Scientist: The target is a YlbF family regulator from Bacillota bacterium, with the sequence: MNVYDQAHALARSLRQHPDVVAMRLARQKVNADPQAKSMLDNFLEKSMQLQLQELGGNPPSEEEKEQLAKLSEIVFLHSDIRNLQELSMRVERLLQDIYGIIARAVQTEEE

The starting antibody Fv, numbered sequentially along each chain, is: VH: QVQLLESGAVLARPGTSVKISCKASGFTDTTYILHWVKQRPGQGLEWIGGNITGSDYTMYDPKFQGRVTITADTSTSTVFMELSSLRSEDTAVYYCARSYGVTFDYWGQGTLVTVSS VL: DIQMTQSPSSLSASVGDRVTITCKASQDIDDDLSWYQQKPEKAPKSLIYYADELADGVPSRFSGSGSGTDYTLTISSLQPEDFATYYCLQDENFKYTFGGGTKVEIK

Colleague: All structures and binding effects here are computed, and would need confirming by experiment.

Scientist: What does VL F94W, in CDR-L3, do in the first trial?

Colleague: It scores far below the starting design, which stays. VL F94 rests against target M39, I74, L77 and H78, a mostly hydrophobic patch. With tryptophan, no reliable binding arrangement emerges. Its double ring may be too bulky for that space.

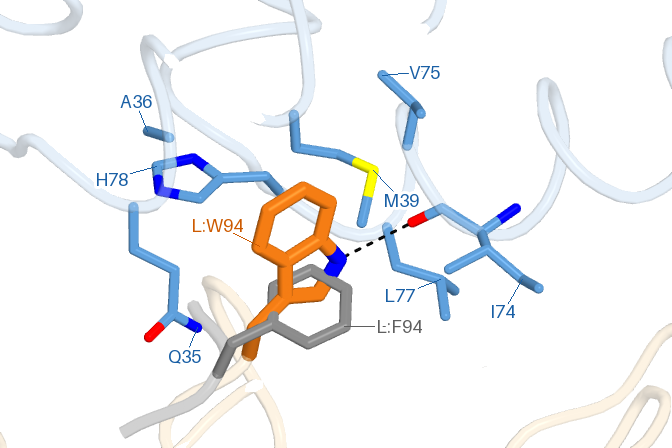
VL F94W near target M39, I74, L77 and H78, with the old side chain gray, the new one orange and target residues blue. Only one of the repeated predictions is pictured each time, with dashes for its possible hydrogen bonds; some don't hold up in repeat predictions, and the text doesn't count them.

Scientist: How about VH I52N/Y100W, in CDR-H2 and CDR-H3?

Colleague: The pair is expected to reduce affinity sharply and is dropped. VH I52 lies against target L71 and I74, while VH Y100 touches and hydrogen-bonds to target K70. The variant cannot be placed with confidence. A polar amide probably suits those hydrophobic neighbours poorly, and tryptophan lacks tyrosine's hydroxyl, but either swap could be responsible.

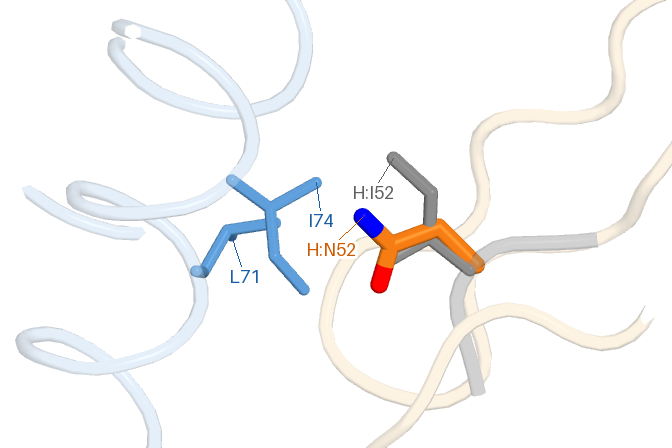
An overlay of VH I52N beside target L71 and I74.

Scientist: And VH Y57G, in CDR-H2?

Colleague: That scores far below the start, so tyrosine stays. VH Y57 hydrogen-bonds to the backbone of target Q35 and covers target S38, M39 and N42. Glycine gives no dependable pose, plausibly because it removes all that side-chain packing and makes the loop more flexible.

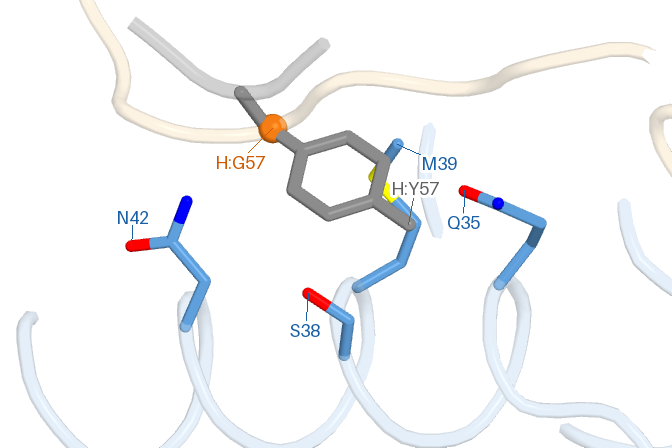
VH Y57G with target Q35, S38, M39 and N42.

Scientist: What happens with VH G54Y, in the same loop?

Colleague: It is expected to enhance affinity and becomes the best design so far. Glycine has no consistent contact, whereas tyrosine reaches target K46, Q67 and L71. Its ring likely fills unused space against the leucine and the carbon stretches of the two polar side chains. Other residues gain too: VH T30 hydrogen-bonds to target Q67, VH T31 meets target L71, and the VH S55 backbone hydrogen-bonds to target N42.

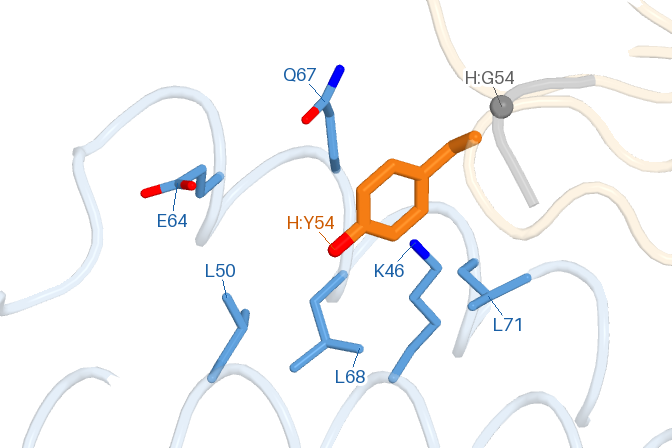
VH G54Y among target K46, Q67, L68 and L71.

Scientist: Where does VH D29S/Y57F, spanning CDR-H1 and CDR-H2, land?

Colleague: It scores above the best design so far, and both swaps join VH G54Y. VH D29 has no stable contact, and serine only grazes target K70. At VH 57, phenylalanine gives up tyrosine's hydrogen bonds, here to target S38 and the Q35 backbone, yet lies against target Q35, S38, M39 and N42. VH M59 also gains contact with target Q35. This suggests the ring matters more than its hydroxyl, though neither swap can take the credit alone.

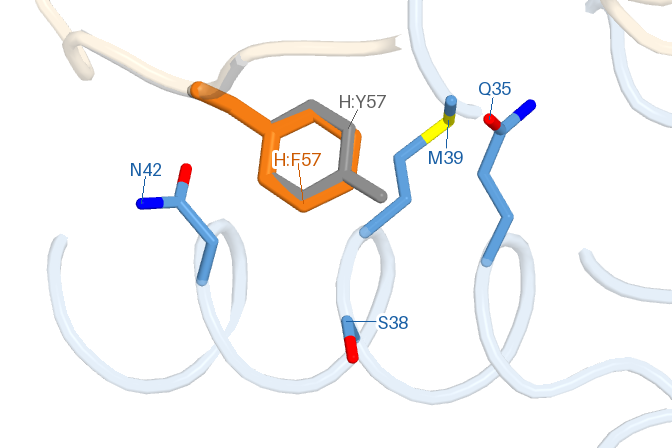
VH Y57F beside target Q35, S38, M39 and N42.

Scientist: What about combining swaps across chains, with VH Y54I/VL F94L?

Colleague: A large reduction in affinity is expected, and neither is kept. At VH 54, isoleucine retains target Q67 but loses K46 and L71. At VL 94, leucine retains target M39 and L77 but loses I74, H78 and the hydrogen bond that the VL F94 backbone now makes to target Q35. Hydrogen bonds from VH T30 to target Q67 and VH S55 to target N42 also vanish. VH I52 picks up target M39 and VL E92 hydrogen-bonds to target S79, apparently too little to compensate. Both smaller side chains cover less of the target, and their effects cannot be separated.

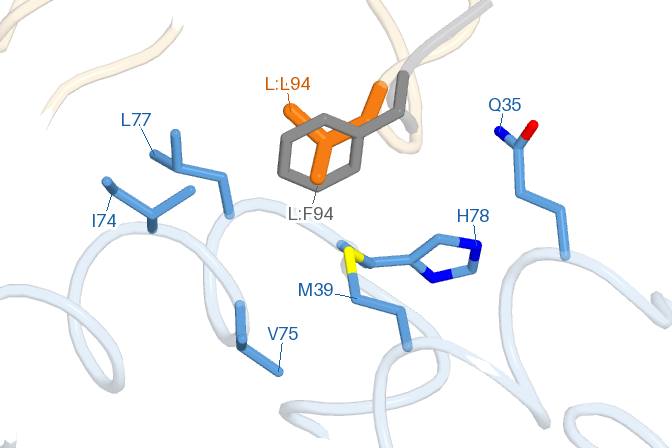
VL F94L near target M39, I74, L77 and H78.

Scientist: How does VH M59N/VL F94A, in CDR-H2 and CDR-L3, fare?

Colleague: It scores far below the best design so far and is set aside. VH M59 leans on target Q35 and VL F94 on the patch around target M39 and I74, but the variant's placement is uncertain. Alanine probably leaves that patch uncovered, although the shorter, polar asparagine may contribute.

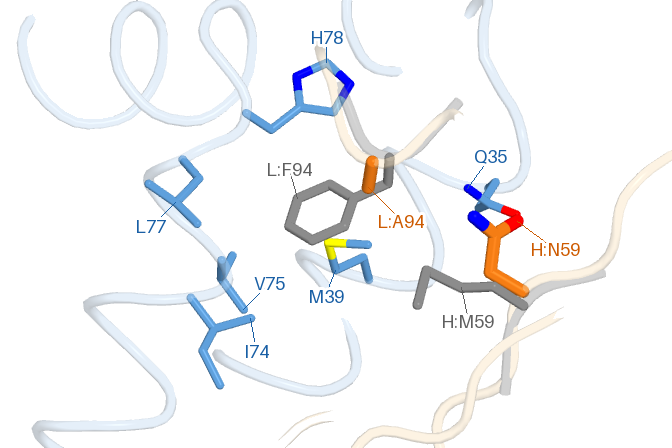
VH M59N/VL F94A in an overlay with target Q35, M39, I74 and L77.

Scientist: What does VH F57L do?

Colleague: Leucine is expected to reduce affinity greatly, so phenylalanine remains. The modelled antibody adopts another pose, with VH L57 against target A22 and L25 instead of Q35, S38, M39 and N42. Hydrophobicity alone seems insufficient at the original site, where a flat ring may fit better than a branched chain.

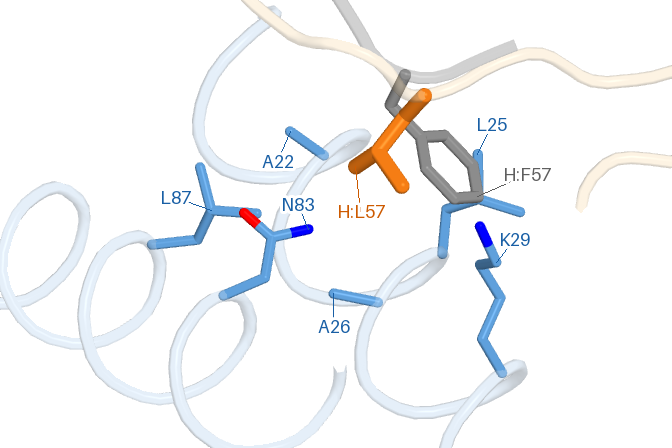
An overlay of VH F57L with target A22 and L25.

Scientist: And glutamine in CDR-L3, VL F94Q?

Colleague: This trial scores far below the best design so far and is discarded. No convincing complex is predicted. A polar amide is presumably a poor substitute for the phenyl ring against target M39, I74 and L77.

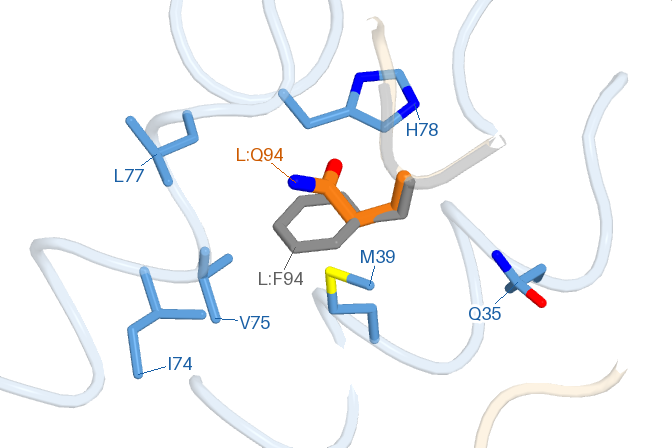
VL F94Q overlaid near target M39, I74, L77 and H78.

Scientist: What comes of VH Y54K/VL N93Y, in CDR-H2 and CDR-L3?

Colleague: Together they are expected to reduce affinity steeply, and neither carries forward. VH Y54 sits against target K46, Q67 and L71. VL N93 touches target H78 and hydrogen-bonds to both the backbone and side chain of target S79. The variant has no trustworthy pose. Lysine might be repelled by target K46, and tyrosine might be too large to reproduce asparagine's bonds, but this trial isolates neither.

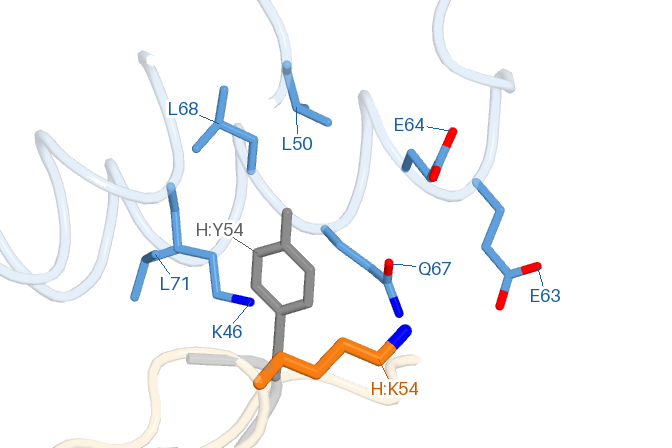
An overlay of VH Y54K among target K46, E64, Q67 and L71.

Scientist: How does an acidic side chain do, with VH F57E?

Colleague: It scores far below the best design so far, which stands. Where phenylalanine covers target Q35, S38, M39 and N42, glutamate yields no settled arrangement. Losing the ring and putting a charge beside target M39 are both likely costs.

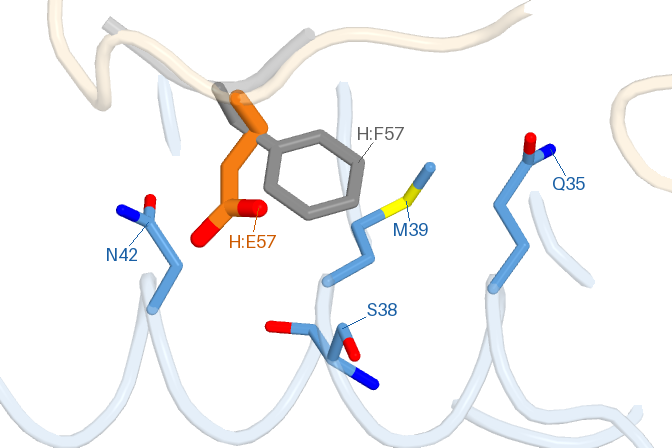
VH F57E overlaid beside target Q35, S38, M39 and N42.

Scientist: What about VH S55R/VL F94L, in CDR-H2 and CDR-L3?

Colleague: Predicted affinity is greatly reduced, so both swaps are left behind. The antibody shifts pose. VH S55 hydrogen-bonds to target N42 and touches K46 and L71, whereas arginine hydrogen-bonds to target N83, forms a salt bridge with E86 and touches L87. VL 94 leaves its patch for target V21, R24 and L25. Arginine may crowd the original site, or leucine may underfill it. Either way, a new salt bridge need not mean a better design.

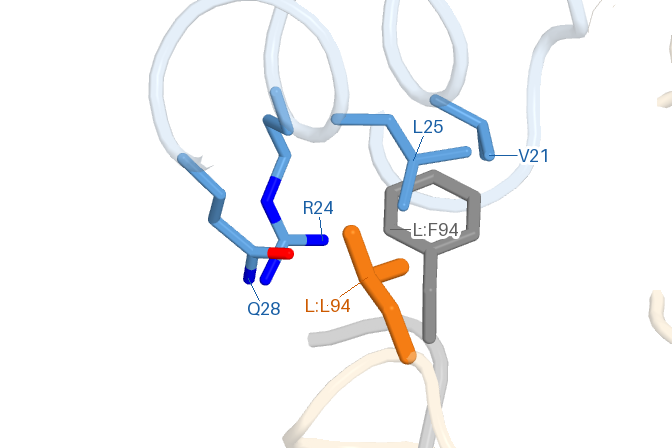
An overlay of VL F94L with target V21, R24, L25 and Q28.

Scientist: What is the effect of VH T31V, in CDR-H1?

Colleague: Valine scores above the best design so far and is carried forward. It keeps threonine's contacts with target K70 and L71 and adds Q67, although VH S55 loses touch with target K46. Exchanging a hydroxyl for a methyl preserves the branched shape and probably suits the leucine and the neighbouring carbon chains better.

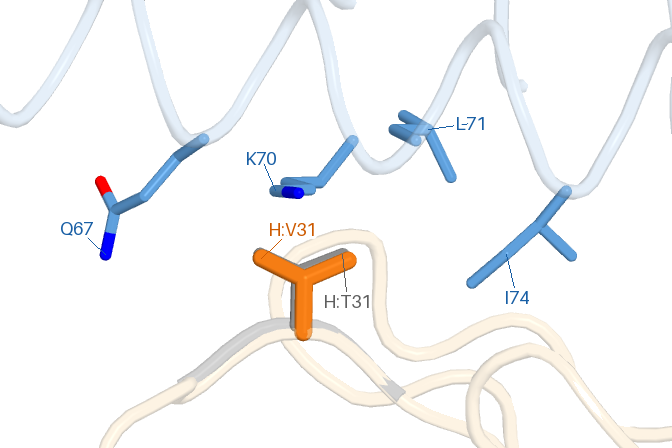
VH T31V beside target Q67, K70, L71 and I74.

Scientist: And VH V31Y/F57Q?

Colleague: That combination is expected to reduce affinity severely and is not adopted. VH V31 fits against target Q67, K70 and L71, and VH F57 against the surface around target M39, but the variant's contacts cannot be assigned reliably. Losing the VH 57 ring would fit the earlier trials, though tyrosine could also crowd VH 31.

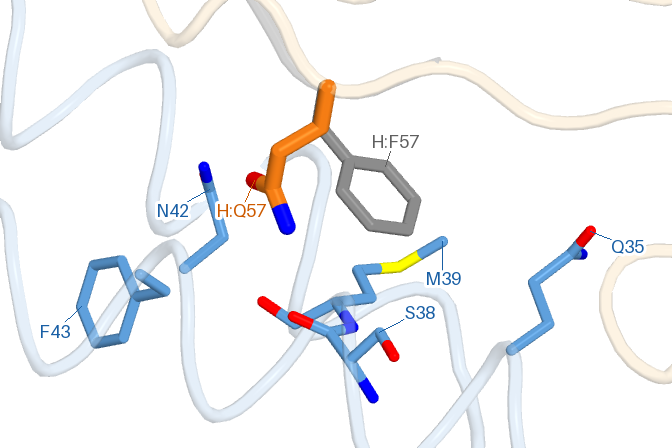
VH F57Q in an overlay with target Q35, S38, M39 and N42.

Scientist: How does VL F94P turn out?

Colleague: Proline scores far below the best design so far, so VL F94 stays. The prediction finds no well-defined pose. Proline removes the aromatic group facing target M39, I74, L77 and H78, and its constrained backbone may also disturb the hydrogen bond to target Q35.

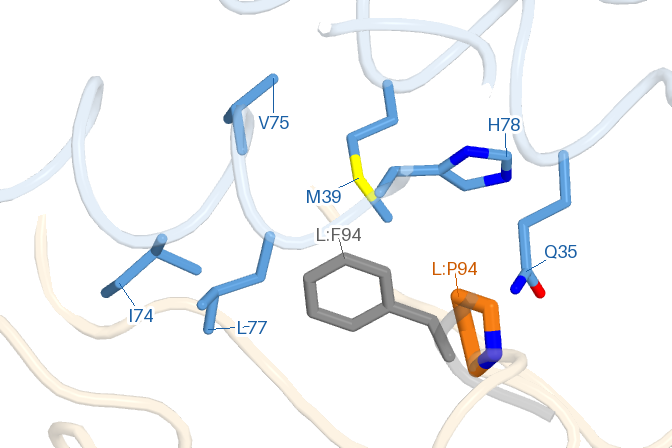
An overlay of VL F94P near target Q35, M39, I74 and H78.

Scientist: What does removing a hydroxyl do, in VH Y54F?

Colleague: It scores about level with the best design so far, and tyrosine is retained. Phenylalanine keeps target K46, Q67 and L71 and adds L68, without a clear benefit. The ring therefore seems to do the work, with the hydroxyl optional.

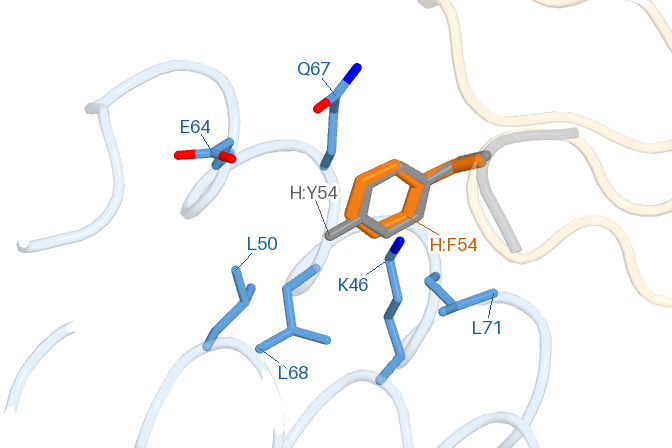
VH Y54F among target K46, Q67, L68 and L71.

Scientist: Which design is best overall?

Colleague: The one carrying VH D29S/T31V/G54Y/Y57F, which scores far above the start and has a confidently predicted interface. Its sequence is: VH: QVQLLESGAVLARPGTSVKISCKASGFTSTVYILHWVKQRPGQGLEWIGGNITYSDFTMYDPKFQGRVTITADTSTSTVFMELSSLRSEDTAVYYCARSYGVTFDYWGQGTLVTVSS VL: DIQMTQSPSSLSASVGDRVTITCKASQDIDDDLSWYQQKPEKAPKSLIYYADELADGVPSRFSGSGSGTDYTLTISSLQPEDFATYYCLQDENFKYTFGGGTKVEIK

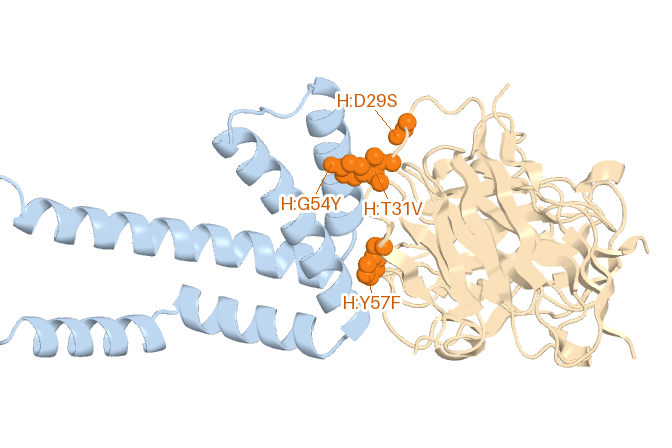
The final complex, with the target pale blue, the binder pale orange and the VH D29S/T31V/G54Y/Y57F side chains as orange spheres.

Scientist: So what does this target want from a binder?

Colleague: The predictions favor three aromatic rings against its helices. VL 94 prefers phenylalanine on target M39, I74, L77 and H78, where even tryptophan fares poorly. VH 57 suits phenylalanine or tyrosine over target S38, M39 and N42, and VH 54 takes either against target K46, Q67 and L71. Nearby, VH 31 favors a compact, nonpolar valine over threonine.

Polar contacts surround these: hydrogen bonds from VH T30, S55 and Y100 to target Q67, N42 and K70 respectively, others from VL N93 to target S79, and a salt bridge between VL K95 and target D33. No trial isolates their individual worth. The predictions argue against replacing the three rings with small, aliphatic, polar or charged side chains, though at VH 54 the evidence against isoleucine and lysine comes only from paired swaps. They favor keeping those rings and adding nonpolar contact around target Q67 and L71.